# Designing a minibinder against a Xanthobacter plasmid stabilization system protein

The target is a plasmid stabilization system protein from Xanthobacter.

Target sequence: MAAVRSVKVHFTPVAQQDLAAILAYLRQHSPMGMRHVGSAIQQTIRLLAAEPFMGRPGVLPGTREFIVRGYPYIIAYEVDETRRELSIVSVIHTARQRP

Starting binder sequence: SEGEKFLKESLQAFESAIDSGKFMIAAVPLFLRLLTPKEADKFLKDLFDILKAKGKLEFSSYEEFSKYNKEEAKKPVEDNFGGLSFDNLFEMLQ

Structure prediction before any mutation:
């Protein structure tokens, strides 16, 4: 059986600001929702760290995107295979008409 | 359906990882956490068949493969993302 392989996960300043804004809004309006959304985002990033190519090619060249199932959020990220790094670039609230 | 599309696209991503030598069995229980029980059963069966057909299966039976992945999906996961965790994300609100 294969062992769990860790990749380094980094959050860009934009991604940190996105997360802070999402969690601050939820803390004020739905504290239990904040915990559930935070957990869902964390689980999604754990999956992407283990299988970085799970997401689809993103809108910006060099990025990939993956939905946070059950919530209206998309993780946008970049993969550096050579350095075994995964950079969370942004966390996007889905629009009504997201391609 | 939306769920069926999600499973199909995800299975294709796993198959691509298998073909390119990038597949990690540890990703499977993490993915199962995103699925309903019905979805998990279908995904595990399809993935098992792909791994077996490609000679990449390291389990002696489907029941061993399924049991292993379902049990791993129930375990607490420790984050090794340079110290990032749910608690770290929450502290960013301060």

All structures and binding changes described here are computational predictions, and none has been checked by measurement.

## Trial 1

Q: Binder Met24, in a loop, rests against target Arg5. What does M24N do?

A: Predicted binding is improved, and M24N enters the parent sequence. Asn24 hydrogen-bonds to the backbone of target Ala50, so a short amide probably anchors this loop better than flexible methionine.

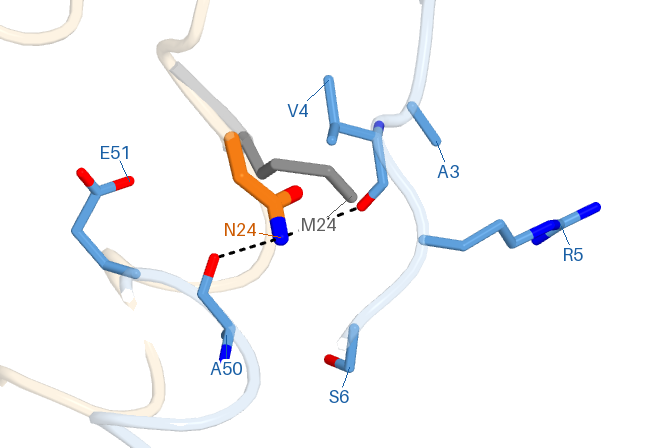
M24N near target Arg5, Ala50 and Glu51, with the old side chain gray, the new one orange and target residues blue. The close-ups each come from a single predicted structure, whose polar contacts are dashed; the description keeps to bonds found in a majority of the models.

## Trial 2

Q: Binder loop residue Asp79 hydrogen-bonds to target Gln42 and forms a salt bridge with Arg46. How does D79W fare?

A: The mutation reduces predicted binding and is dropped. Trp79 lies against target Gln42 and Ile45, but this packing apparently cannot replace the polar interactions.

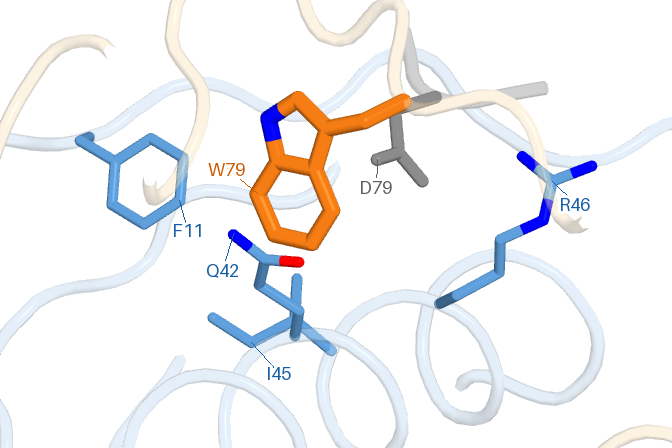
D79W beside target Gln42, Ile45 and Arg46.

## Trial 3

Q: Binder loop residue Leu35 only grazes target Arg69. What follows from L35D?

A: Predicted binding is reduced, so leucine stays. Asp35 forms no salt bridge with target Arg69, and neighboring binder Leu34 loses its backbone hydrogen bond to that arginine, which may explain the cost.

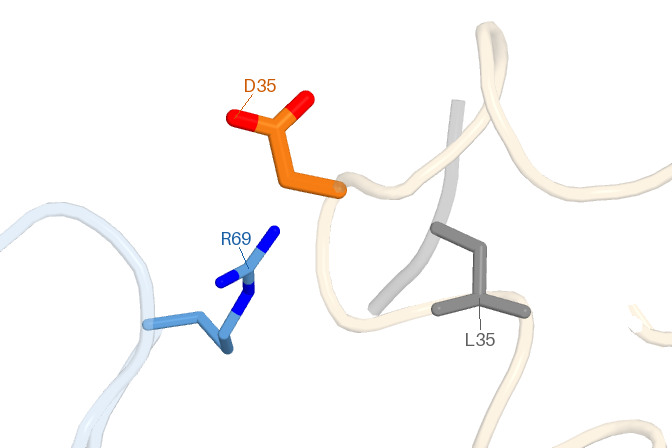
L35D beside target Arg69.

## Trial 4

Q: In a binder loop, Phe59 touches target Met1. What happens with F59R?

A: Predicted binding is greatly reduced, and Phe59 is retained. Arg59 finds no lasting partner on the target. Binder Glu72 gains a salt bridge to target Arg46, but binder Asp79 loses its bonds to Gln42 and Arg46, suggesting that exchanging the ring for a charge disturbs the wider interface.

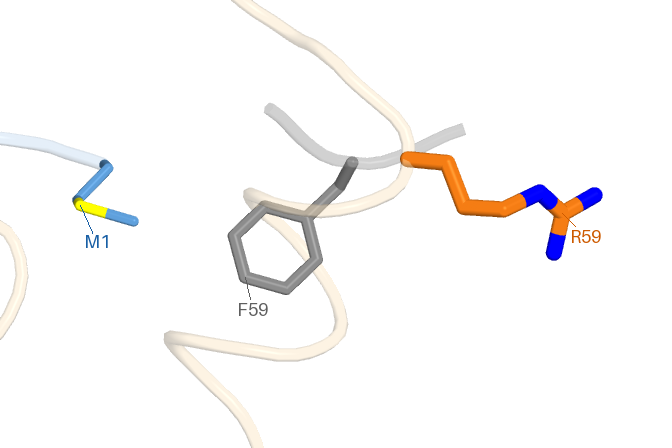
F59R near target Met1.

## Trial 5

Q: Ile25, in binder helix 2, brushes target Ala2. Does I25M matter?

A: Predicted binding is essentially unchanged, and the parent sequence stands. Met25 makes no stable target contact, but there was probably little to lose.

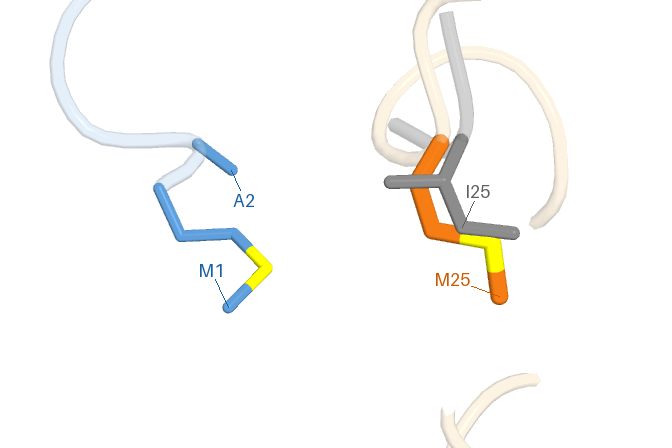
I25M near target Met1 and Ala2.

## Trial 6

Q: Leu30, in binder helix 2, sits against target Arg46 and Leu47. What is the effect of L30R?

A: Predicted binding stays about level, so Leu30 remains. Arg30 keeps those contacts and hydrogen-bonds to target Ser6 and the Arg46 backbone. Bringing positive charges together may offset the new bonds.

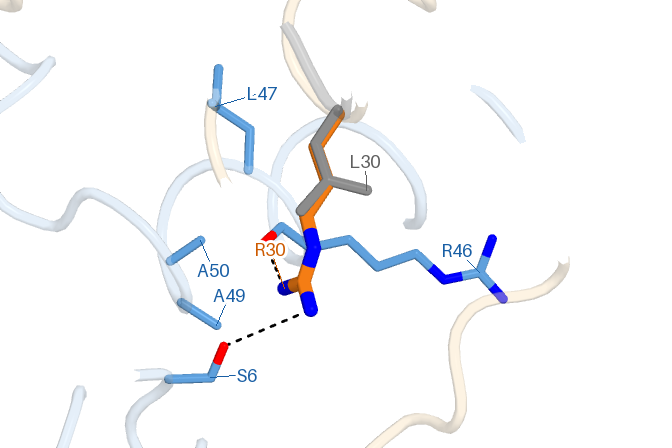
L30R among target Ser6, Arg46, Leu47 and Ala50.

## Trial 7

Q: Phe86, in binder helix 5, contacts target Phe11, Gly38, Ile41, Gln42 and Ile45. What does F86N do?

A: It leaves predicted binding about the same and is not kept. Asn86 has no persistent target contact, and the contacts do not explain why losing the ring is tolerated.

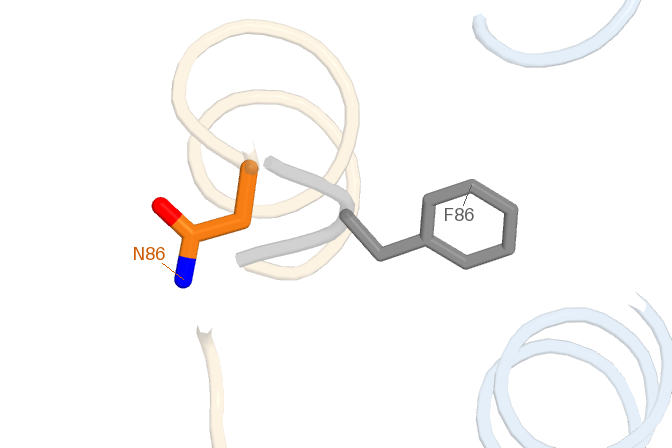
F86N, with the old binder overlaid on the new pose and no target residue close enough to draw.

## Trial 8

Q: Binder loop residue Asn24 hydrogen-bonds to the backbone of target Ala50. How does N24D compare?

A: Predicted binding is reduced, so asparagine stays. Asp24 loses the bond and only skims target Arg5, Ala50 and Glu51. The likely reason is that aspartate, like methionine, cannot donate a side-chain hydrogen bond. Glu51 may also repel it.

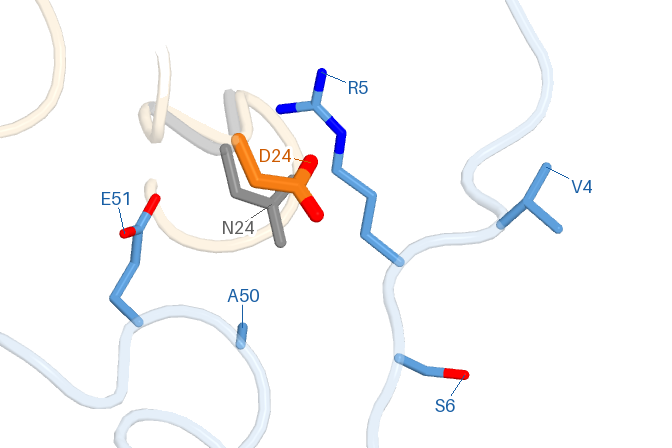
N24D near target Arg5, Ala50 and Glu51.

## Trial 9

Q: Gly82, in a binder loop, makes faint contact with target Lys8 and Val9. What comes of G82E?

A: The mutation improves predicted binding and joins the parent sequence. Glu82 forms a salt bridge with target Lys8, a hydrogen bond with His10 and a backbone-to-backbone bond with Val9. The acid plausibly helps hold the loop along this target strand.

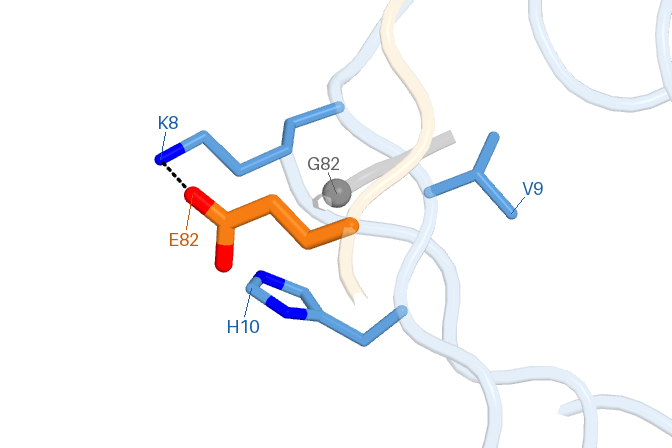
G82E alongside target Lys8, Val9 and His10.

## Trial 10

Q: Ala17, in binder helix 1, scarcely reaches target Glu51. What does A17N change?

A: Predicted binding is improved, and A17N is carried forward. Asn17 hydrogen-bonds to target Glu51 and meets Phe53, while binder Phe14 and Lys22 gain contacts on the same patch. The longer, polar side chain seems to span a gap that alanine leaves.

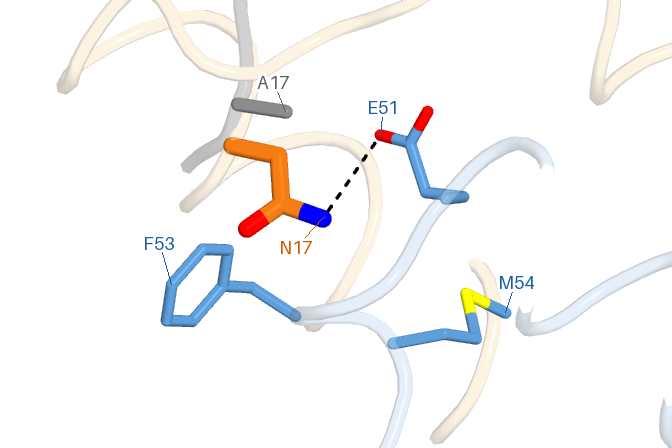
A17N beside target Glu51, Phe53 and Met54.

## Trial 11

Q: Binder loop residue Phe23 leans on target Met1. How does F23N fare?

A: With predicted binding reduced, the mutation is set aside. Asn23 loses target Met1 and only brushes Glu51, suggesting that a small amide cannot supply the ring's packing.

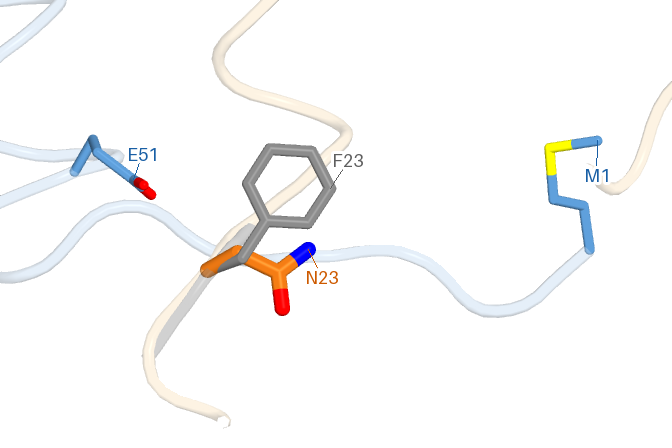
F23N near target Met1 and Glu51.

## Trial 12

Q: Leu84, in a binder loop, nestles against target Phe11, Gln16 and Leu19. What happens with L84V?

A: Predicted binding hardly moves, and Leu84 stays. Val84 loses target Gln16 but still reaches Phe11 and Leu19, which may be enough.

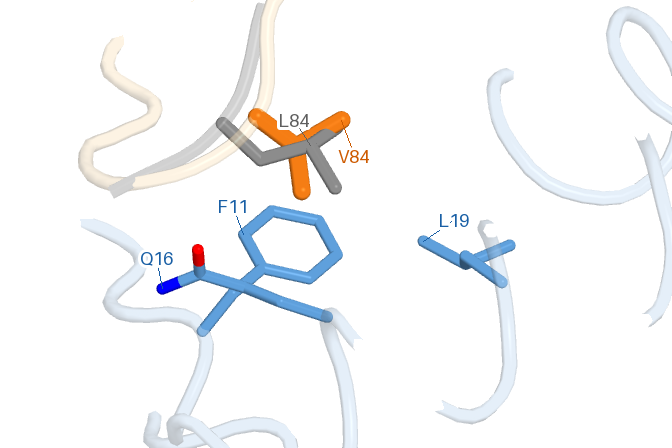
L84V among target Phe11, Gln16 and Leu19.

## Trial 13

Q: What about L84I, at the same binder leucine facing target Phe11, Gln16 and Leu19?

A: Predicted binding is again about unchanged, as is expected if this patch accepts several aliphatic shapes. Ile84 keeps leucine's partners, and the parent sequence stands.

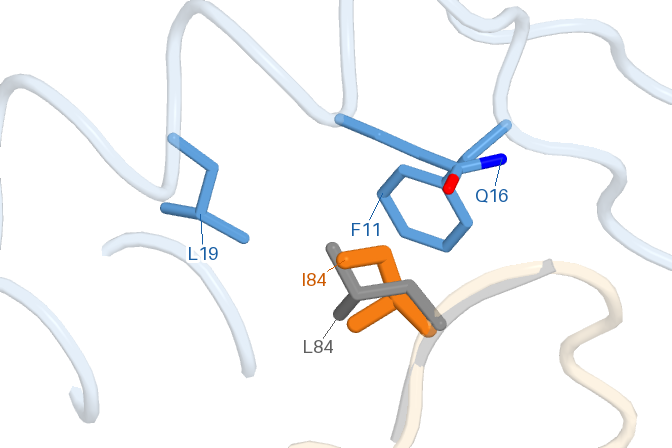
L84I among target Phe11, Gln16 and Leu19.

## Trial 14

Q: Binder loop residue Phe81 fits against target Val9, Phe11 and Ile45. What does F81I do?

A: It reduces predicted binding and is dropped. Ile81 retains only target Val9, and binder Glu82 and Gly83 lose backbone hydrogen bonds to target Phe11 and Gln16. The ring probably both fills a hydrophobic site and positions the loop.

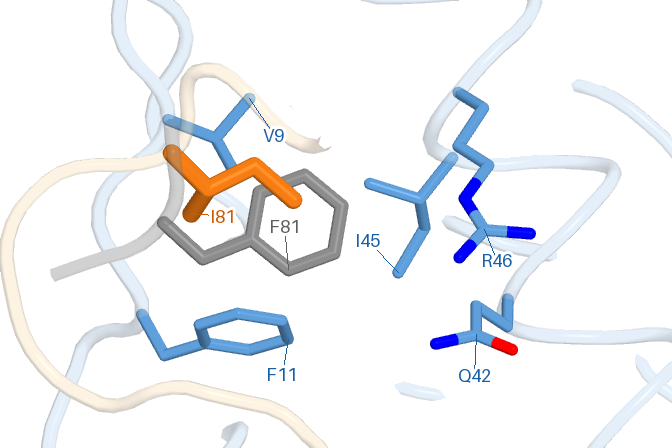
F81I near target Val9, Phe11 and Ile45.

## Trial 15

Q: Binder Phe23 contacts target Met1 from its loop. What is the effect of F23L?

A: Predicted binding is reduced, so Phe23 remains. Like asparagine, leucine loses target Met1 and just grazes Glu51. Nearby binder contacts with target Glu51 and Phe53 also disappear. Hydrophobicity alone seems insufficient without the ring's size or shape.

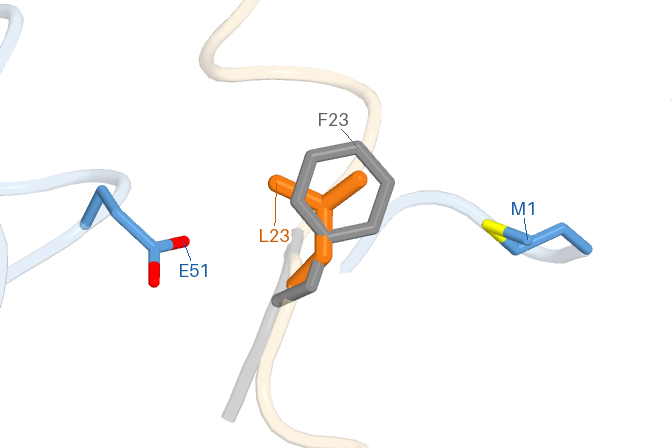
F23L near target Met1 and Glu51.

## Trial 16

Q: From binder helix 5, Phe86 now touches target Phe11, Ile41, Gln42 and Ile45. How does F86S compare?

A: There is no clear change in predicted binding, and Phe86 is kept. Ser86 holds no lasting target contact. Together with F86N, this suggests that the ring contributes less than its contacts imply.

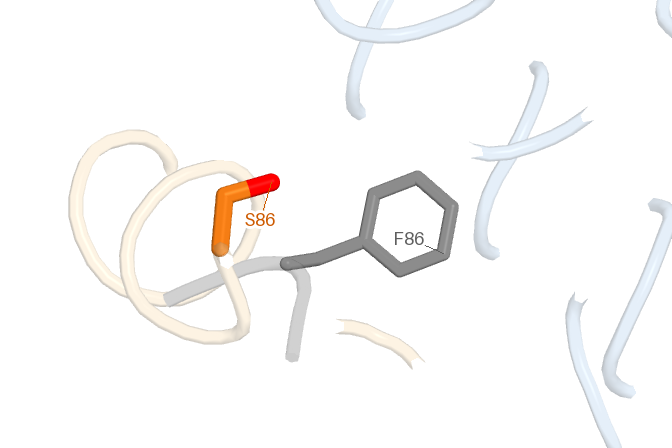
F86S, with the old binder superimposed on the new pose and no target residue near enough to show.

## Trial 17

Q: Phe31, in binder helix 2, presses against target Leu47 and Met54. What follows from F31V?

A: Predicted binding is sharply reduced, and the mutation is discarded. Val31 reaches target Leu47 but not Met54, and other binder residues lose packing with target Glu51, Phe53 and Ile67. Valine likely leaves a hollow that loosens the surrounding interface.

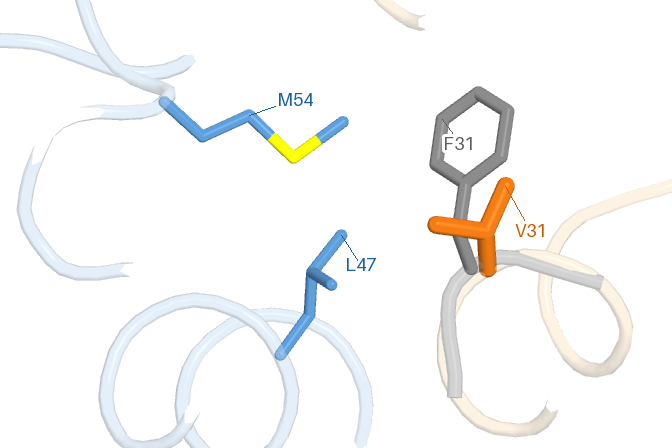
F31V beside target Leu47 and Met54.

## Trial 18

Q: Ala26, in binder helix 2, lightly touches target Ala3 and Val4. What does A26N do?

A: Predicted binding is much the same, so Ala26 stays. Asn26 hydrogen-bonds to the backbone of target Val4, perhaps only repaying the cost of shedding water.

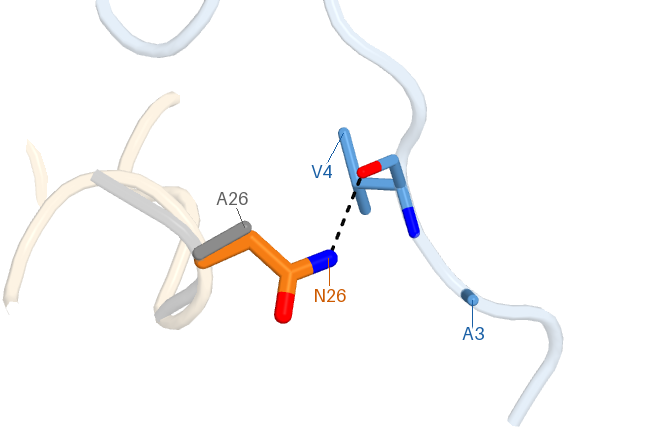
A26N near target Ala3 and Val4.

## Trial 19

Q: Binder loop residue Glu58 touches target Met1 and hydrogen-bonds to its backbone. How does E58D fare?

A: The mutation leaves predicted binding effectively unchanged and is not adopted. Asp58 preserves both interactions, so either acid appears long enough.

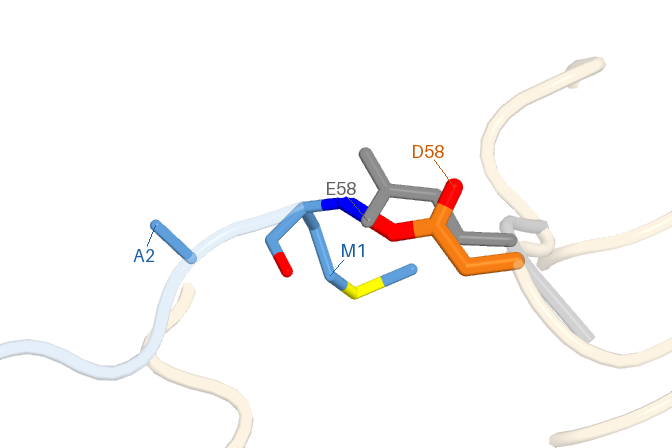
E58D near target Met1 and Ala2.

## The best design and what the target favors

The highest-ranked design carries M24N, G82E and A17N, and its predicted binding is greatly improved over the start.

Final binder sequence: SEGEKFLKESLQAFESNIDSGKFNIAAVPLFLRLLTPKEADKFLKDLFDILKAKGKLEFSSYEEFSKYNKEEAKKPVEDNFEGLSFDNLFEMLQ

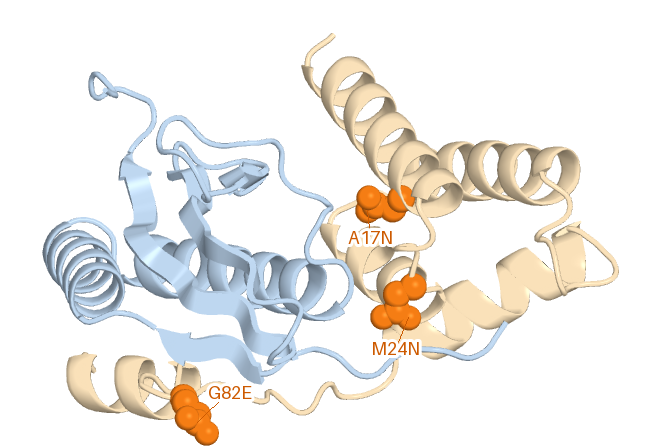
The final complex, with the target pale blue, the binder pale orange and side chains that differ from the start as orange spheres.

The predictions favor aromatic rings at binder position 31, against target Leu47 and Met54, and at 81, against target Val9, Phe11 and Ile45. They also favor keeping binder Phe23 and Phe59.

Among polar groups, they favor asparagine at binder positions 17 and 24, bonding to target Glu51 and the Ala50 backbone, and acids at 79 and 82, paired with target Arg46 and Lys8. Binder position 84 accepts leucine, valine or isoleucine, while 25, 26, 30, 58 and 86 tolerate the replacements tried.

The predictions argue against shrinking the rings at binder positions 23, 31 and 81, and against arginine at 59, tryptophan at 79 or aspartate at 24 or 35. An added hydrogen bond does not by itself ensure improved predicted binding.